User: An arginine sits between a lysine and a glutamine on a basic strand of the bacterial toxin HicA. What suits an antibody Fv facing this site?

Target: MGKKEKILEQARRNPQGLSFDDFESLLLLCRWELKRQRGSHRFWYSPNKYRISIQPMKDGKAKAYQVKQFLETYDRENG

Starting Fv: VH: EVQLVESGGGLVKPGGSLKLSCTASGFTFSSYDMSWVRQTPEKRLEWVAFIDDEDGETYYPDTVKGRFTISRDNAENTLYLQMSSLKSEDTAIYYCARTKSIAQDYWGLGTTLTVSS VL: DIQMTQSPSSLSASLGGRVTITCKASQDIRFFLAWYQHKPGKGPRLLIHYASRLRPGIPSRFSGSGSGRDYSFSISNLEPEDVATYYCLQFRDGTSFGAGTKLELK

A model of the two together, with the target as the first chain:
Amino acid sequence: MGKKEKILEQARRNPQGLSFDDFESLLLLCRWELKRQRGSHRFWYSPNKYRISIQPMKDGKAKAYQVKQFLETYDRENG
Amino acid sequence: EVQLVESGGGLVKPGGSLKLSCTASGFTFSSYDMSWVRQTPEKRLEWVAFIDDEDGETYYPDTVKGRFTISRDNAENTLYLQMSSLKSEDTAIYYCARTKSIAQDYWGLGTTLTVSS
Amino acid sequence: DIQMTQSPSSLSASLGGRVTITCKASQDIRFFLAWYQHKPGKGPRLLIHYASRLRPGIPSRFSGSGSGRDYSFSISNLEPEDVATYYCLQFRDGTSFGAGTKLELK
């Protein structure tokens, strides 16, 4: 199982537990593109140009709803 | 092929003004963030201006803020840098650069500004 | 305000050899680092994006690696066209360039 598939499985199973660094690694592995940063927000674009805005929680975790937004967009683009 | 061609460099007195232009071709200009980056005589690279593609927001480092203005004309595929209150420290080669994922992925050949008495 | 410390400032190496250039960031920049090649009379050329991703059309003898604050750029099988100045750029928070490394061949 490759690194992308491992992190993707973690994101589906437990989005609350995914670290922000692992979330950004997943975006990069899925060929999403970081467009810009404004404050704590980082704007990523899917291959089909859907934008998500993400930011870390204080504990370094990803926000679960942002991981879910990613998963929904990813499944739609790859389904 | 992506091409960026700068023009408008020259010799200017301290306190003077100059406007640089950059003509873009080979890509959809309106879909990219754009930057000006300069190379000093000491060969250091310094970002000096940024303009986004969506709502035209501009950003500048403190060293040029209030003196430099980046603008774009998407209909003419042209990027501009209006410079005023020029100082000797502004002497540099100025590059127009296309920005992708915050980093500059294509650069022009540069145009030279010399600020000298 | 992330400072990049690039070393060495210059180096000399033989054709067919290997060189390594380093950049150290003042804080964690993760994989948000790029490497550029700059030749006189031309604009800089992006070689490597996201620390290790080789741009299309760039020969595989160029490579990048690193994490956290410490990043490396290597050229193997040196060729005459590799004579240039090389720069790193962090883009984790704003942008800032390293001071550059001038590569010469013996």
């Amino acid at each position: 199982m490759g690194k992308k598939e491992k992190i993707l499985e973690q994101a589906r199973r437990n989005p609350q537990g995914l670290s922000f660094d692992d979330f950004e690694s997943l975006l990069l592995l899925c060929r999403w593109e970081l467009k810009r940063q404004r404050g704590s927000h980082r704007f990523w674009y899917s291959p089909n140009k859907y934008r998500i805005s993400i930011q870390p929680m204080k504990d370094g975790k990803a926000k679960a709803y942002q991981v879910k937004q990613f998963l929904e967009t990813y499944d739609r683009e790859n389904g | 092929e992506v091409q960026l061609v700068e023009s408008g460099g020259g010799l200017v007195k301290p306190g003077g003004s100059l406007k640089l232009s950059c003509t873009a071709s080979g890509f959809t200009f309106s879909s990219y963030d754009m930057s000006w980056v300069r190379q000093t005589p000491e060969k250091r690279l310094e970002w000096v201006a940024f303009i986004d593609d969506e709502d035209g927001e501009t950003y500048y480092p403190d060293t040029v803020k209030g003196r430099f203005t980046i603008s774009r004309d998407n209909a003419e595929n042209t990027l501009y840098l209006q410079m005023s209150s020029l100082k000797s420290e502004d002497t540099a080669i100025y590059y127009c650069a296309r920005t992708k994922s915050i980093a500059q992925d294509y650069w022009g050949l540069g145009t030279t500004l010399t600020v000298s008495s | 305000d992330i400072q990049m410390t690039q070393s060495p400032s210059s180096l000399s190496a033989s054709l067919g050899g290997r060189v390594t250039i380093t950049c150290k960031a003042s804080q964690d920049i993760r994989f948000f680092l790029a490497w550029y090649q700059h030749k006189p009379g031309k604009g800089p050329r992006l070689l490597i994006h996201y620390a290790s991703r080789l741009r299309p059309g760039i020969p595989s003898r160029f490579s990048g690696s690193g994490s956290g604050r410490d990043y490396s750029f290597s050229i193997s099988n040196l060729e005459p066209e590799d004579v240039a100045t090389y720069y790193c750029l962090q883009f984790r928070d704003g942008t800032s360039f390293g001071a550059g490394t001038k590569l010469e061949l013996k």

Advisor: That arginine is R36, which meets acidic heavy-chain residues, as do K35 and R38. No binder here has been made or tested; all structures and outcomes are predictions. H: and L: mark the heavy and light chains, target residues have no prefix, and numbering is sequential along each chain. Each candidate is compared with the parent, the best design so far.

User: H:D33 forms salt bridges with K35 and R36. Does H:D33I improve affinity?

Advisor: Yes, predicted affinity improves, and this candidate becomes the parent. Isoleucine rests against K35, probably favoring the lysine's hydrocarbon stem while nearby acids balance its charge.

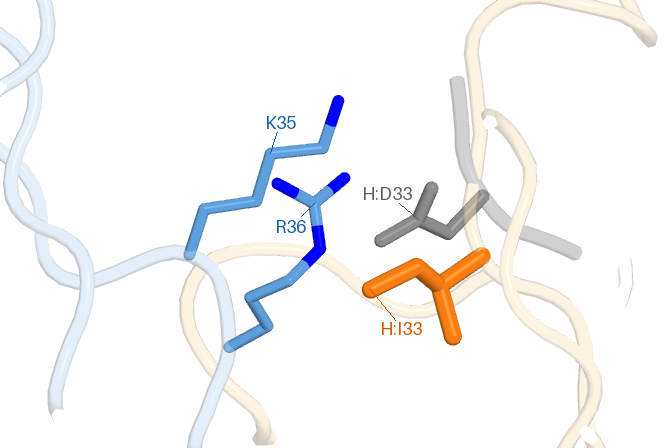
H:D33I beside K35 and R36, with the old side chain gray, the new one orange and target residues blue. Dashes in these pictures mark polar contacts in a single prediction; only those that persist from model to model count as bonds in the text.

User: H:S101 hydrogen-bonds to E33 and the L34 backbone. Does H:S101P strengthen or weaken the complex?

Advisor: It greatly weakens the modelled complex. No reliable pose emerges, but proline cannot donate hydrogen bonds and may distort the loop.

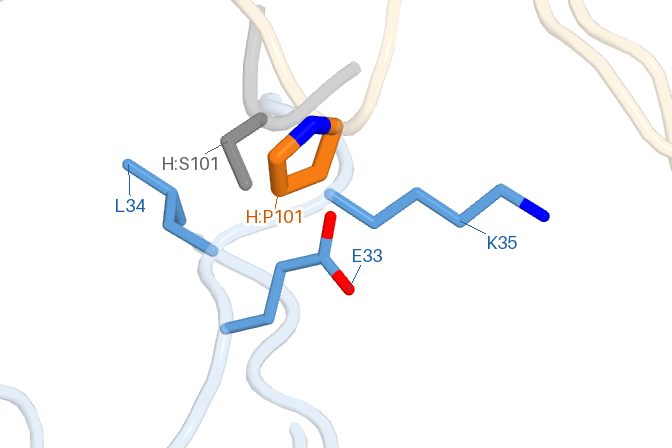
H:S101P laid onto the parent's pose, near E33, L34 and K35.

User: H:I102 touches L34 and R36, while L:R53 contacts L28 and R31. True or false: H:I102R with L:R53E boosts affinity.

Advisor: True, predicted affinity rises sharply, and both swaps carry forward. H:R102 lies along L34, K35 and R36 and hydrogen-bonds to Q37. L:E53 has no stable contact here, but removes a positive charge beside R31. Either change could explain the gain.

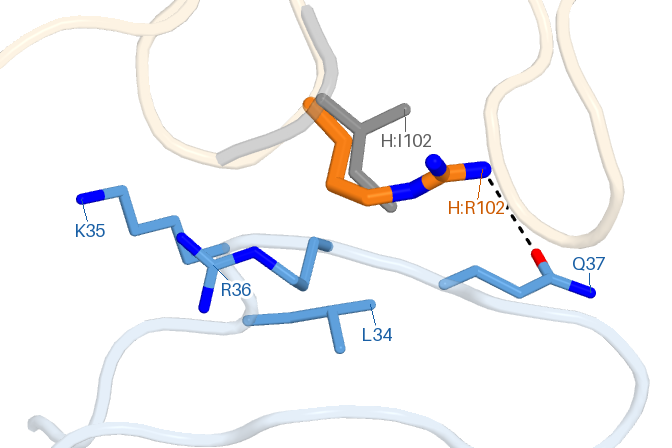
H:I102R with L34, K35, R36 and Q37.

User: L:F32 sits against L34 and W44, and L:G94 grazes Q37. What do L:F32N and L:G94H together do to complex formation?

Advisor: It is predicted to be strongly disfavored. Asparagine only brushes L34 and R42, histidine finds no lasting partner, and H:R102 loses its Q37 bond. Lost aromatic packing is a plausible cause, though neither swap is isolated.

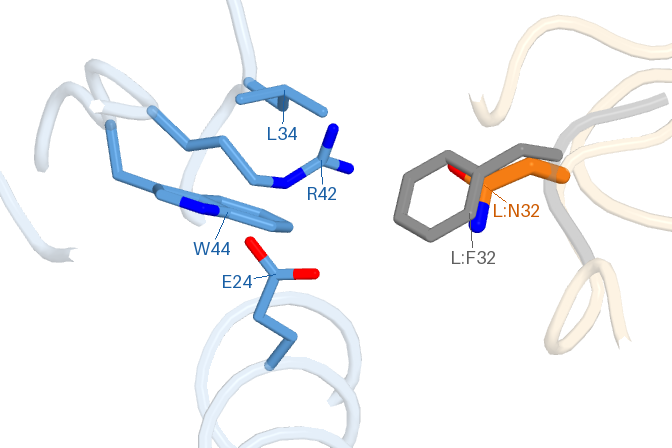
L:F32N with E24, L34, R42 and W44.

User: H:D55 pairs with R38. Does H:D55Y enhance binding?

Advisor: No, it reduces predicted binding. Tyrosine merely skims R51, and R38 also loses H:D52 and H:Y59 while gaining H:E57. The aspartate's charge probably helps position R38.

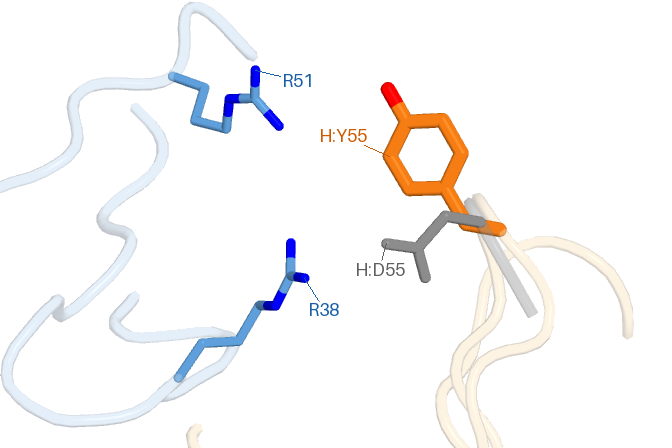
H:D55Y with R38 and R51.

User: Back at L:F32, against L34 and W44, does L:F32W alone improve affinity?

Advisor: No, computed affinity drops. Tryptophan keeps those partners and adds E24, but H:R102 loses its packing against R36. The larger ring may disturb the neighboring fit.

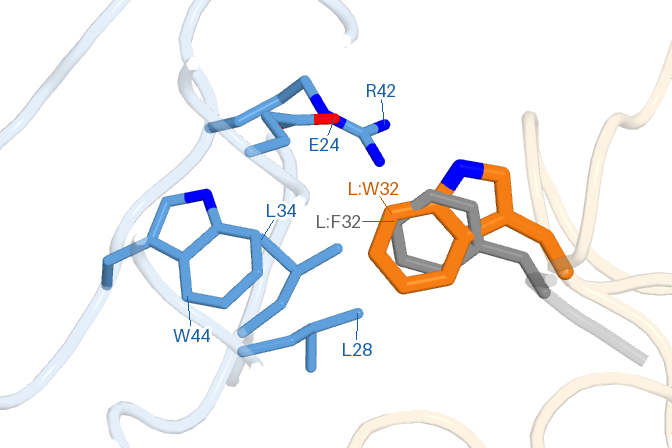
L:F32W with E24, L28, L34, R42 and W44.

User: Does H:D55Q, replacing the same partner of R38, strengthen or weaken the complex?

Advisor: It weakens the predicted complex severely. Glutamine holds no steady contact, although H:E57 again picks up R38. Both neutral replacements lose ground, suggesting that negative charge matters here.

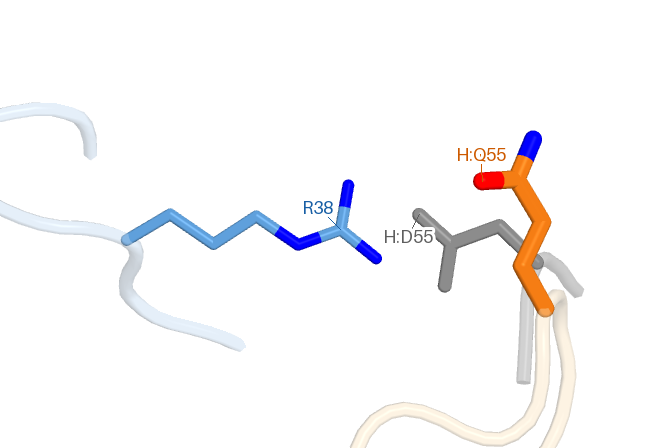
H:D55Q beside R38.

User: L:A51 has no consistent target contact. True or false: L:A51L raises affinity.

Advisor: True, predicted affinity goes up, and this candidate is the new parent. Leucine makes no consistent contact either, so the contacts do not explain the gain.

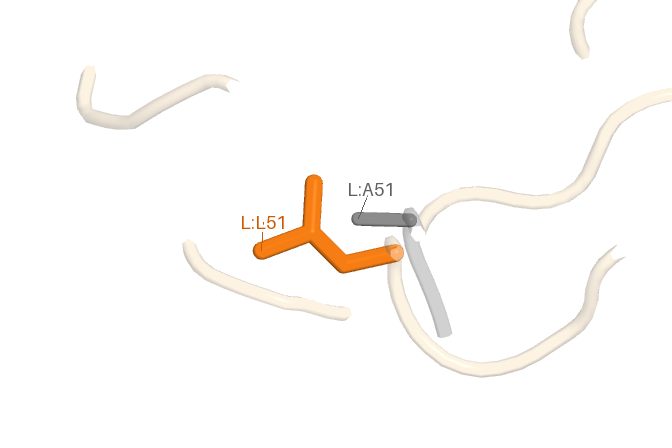
L:A51L, with no target residue close enough to draw.

User: H:D52 forms salt bridges with R36 and R38. Predict how H:D52Y affects complex formation.

Advisor: It is predicted to be disfavored. Tyrosine leans on R36, which trades H:D53 and H:E54 for H:D55 and H:E57. The rearranged network apparently cannot replace the aspartate's bridges.

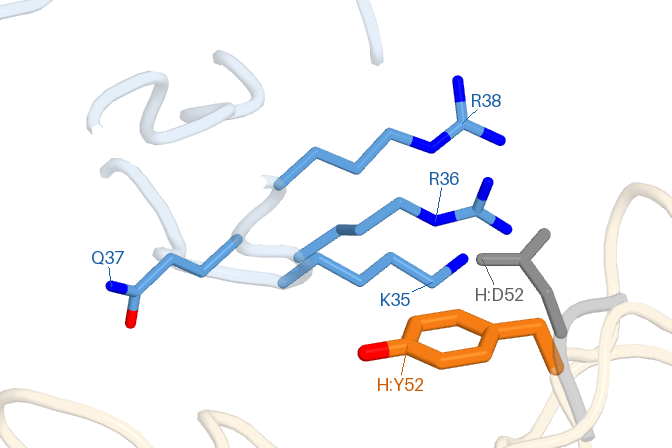
H:D52Y with K35, R36, Q37 and R38.

User: H:R102 covers L34 through R36 and bonds to Q37, which the L:G94 backbone now also reaches. Does H:R102G with L:G94N enhance binding?

Advisor: No, modelled binding falls. Glycine's backbone bonds to L34 and Q37, and asparagine engages Q37 and R38. Losing the arginine's packing, along with salt bridges from H:D52, H:D53 and H:E54, may outweigh this, but the swaps' effects cannot be separated.

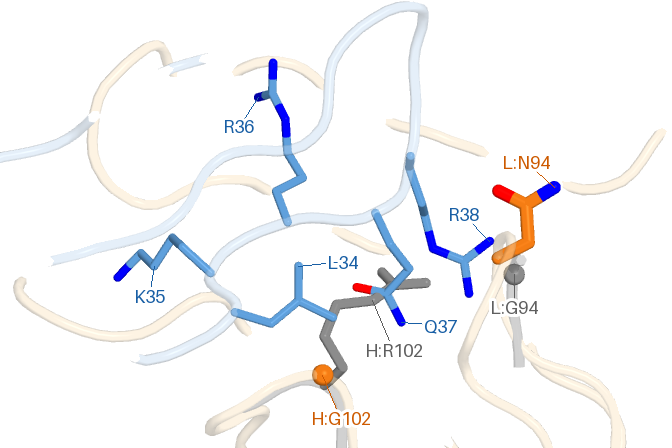
H:R102G and L:G94N along L34 through R38.

User: H:I33 rests against K35. Does H:I33S improve affinity?

Advisor: No, predicted affinity drops steeply. Serine hardly reaches K35, supporting the idea that this position needs nonpolar bulk.

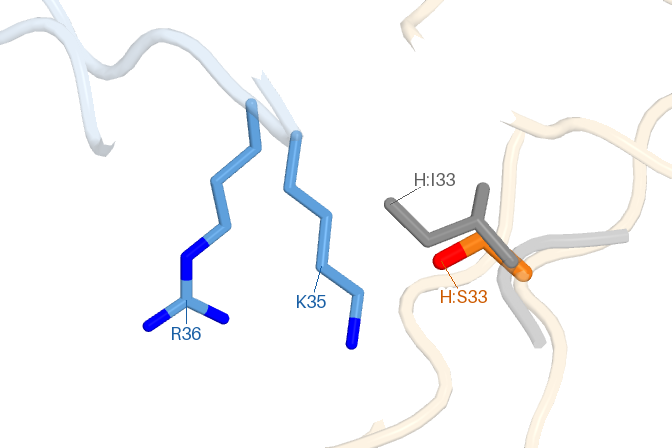
H:I33S beside K35 and R36.

User: Given H:R102's packing and Q37 bond, does H:R102L strengthen or weaken the complex?

Advisor: It weakens it in the prediction. Leucine still covers L34 through R36, but Q37 loses its bonds to this position and L:G94. Arginine's polar tip therefore seems to matter.

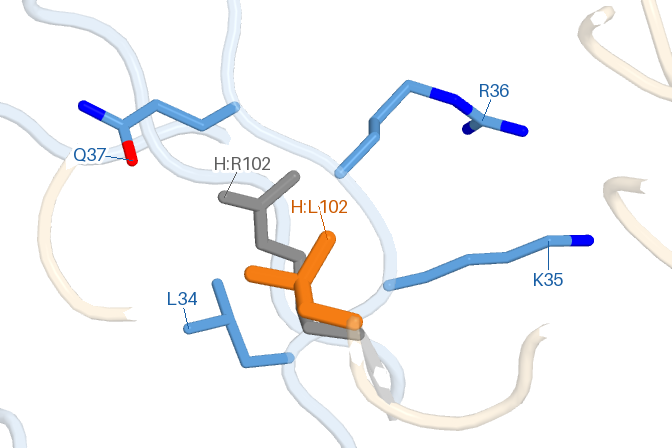
H:R102L with L34, K35, R36 and Q37.

User: L:Y50 lies against L28. True or false: L:Y50E boosts affinity.

Advisor: False; expected affinity falls sharply. Glutamate still touches L28, but a charged group probably suits leucine less than a ring does. L:R30 also loses its bonds to D21 and pairs with D22.

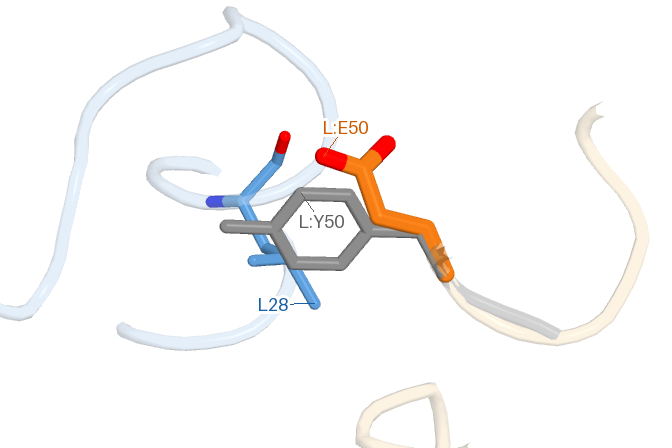
L:Y50E beside L28, with the parent laid onto the new pose.

User: H:S31 grazes K35, and H:I33 presses against it. How does H:S31D with H:I33D affect complex formation?

Advisor: It is predicted to be heavily disfavored. H:D31 scarcely meets K35, while H:D33 exchanges K35 packing for an R36 salt bridge. This fits the earlier preference for isoleucine, though H:S31D may contribute.

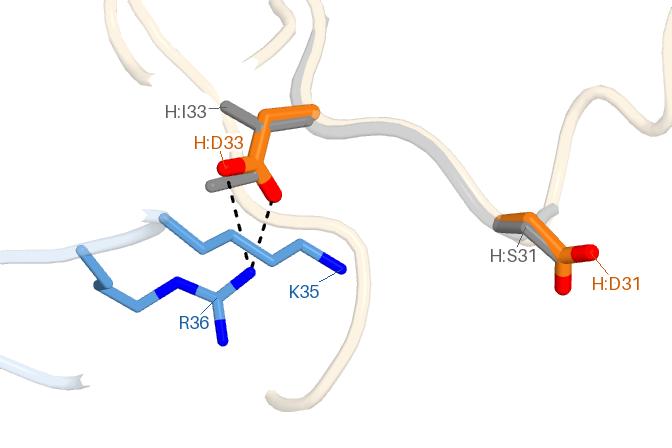
H:I33D and H:S31D with K35 and R36.

User: H:E57 only brushes R38 in the parent. Does H:E57I enhance binding?

Advisor: No, predicted binding is about the same, so the parent stays. Isoleucine also just brushes R38, suggesting this acid is peripheral.

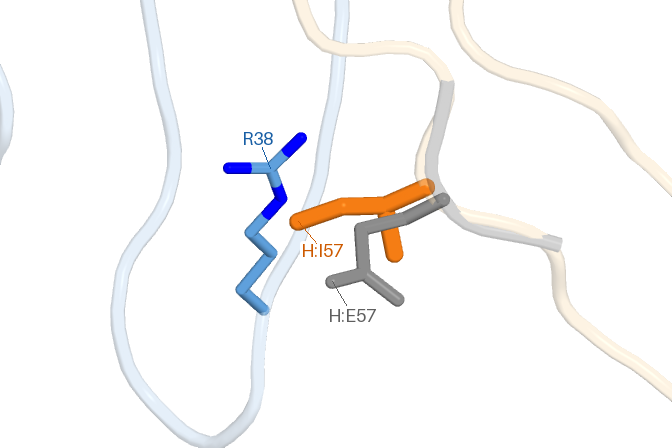
H:E57I beside R38.

User: L:R30 forms a salt bridge with D21 and hydrogen-bonds to its backbone and to S25. Does L:R30Y improve affinity?

Advisor: No, computed affinity drops greatly. Tyrosine lies against D21 and S25 without those bonds, so packing alone appears insufficient.

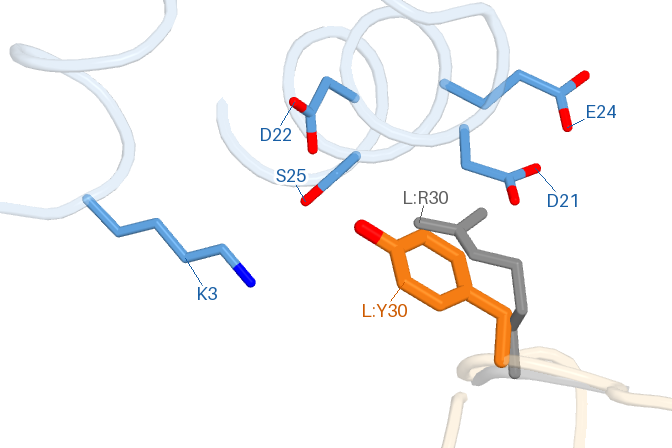
L:R30Y with K3, D21, D22, E24 and S25.

User: Which design is best overall?

Advisor: The candidate carrying H:D33I, H:I102R, L:A51L and L:R53E, which is predicted to bind far better than the start.

Final Fv: VH: EVQLVESGGGLVKPGGSLKLSCTASGFTFSSYIMSWVRQTPEKRLEWVAFIDDEDGETYYPDTVKGRFTISRDNAENTLYLQMSSLKSEDTAIYYCARTKSRAQDYWGLGTTLTVSS VL: DIQMTQSPSSLSASLGGRVTITCKASQDIRFFLAWYQHKPGKGPRLLIHYLSELRPGIPSRFSGSGSGRDYSFSISNLEPEDVATYYCLQFRDGTSFGAGTKLELK

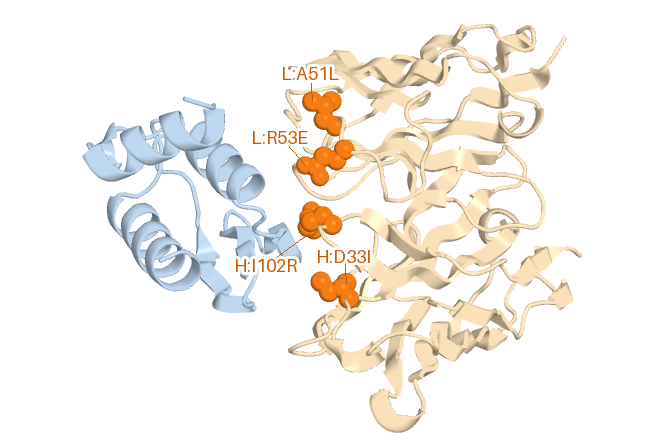
The final complex, with the target pale blue, the binder pale orange and changed side chains as orange spheres.

User: What does this target want from a binder?

Advisor: The predictions favor acids at H:D52 through H:D55 facing K35, R36 and R38, with direct support from swaps at H:D52 and H:D55. They also favor covering that strand with nonpolar H:I33 and long H:R102, whose tip reaches Q37. H:K100 and H:S101 hold E33.

On the light chain, they favor positive L:R30 at D21, aromatic L:Y50 on L28, and a phenylalanine-sized ring at L:F32 against L34 and W44. L:E53 pairs with R31 in the final model, though its own contribution is unresolved, and L:L51 helps for unclear reasons.

They disfavor proline at H:101, small polar residues at H:33, glutamate at L:50, and exchanging well-placed arginines or the aspartates facing R38 for packing alone.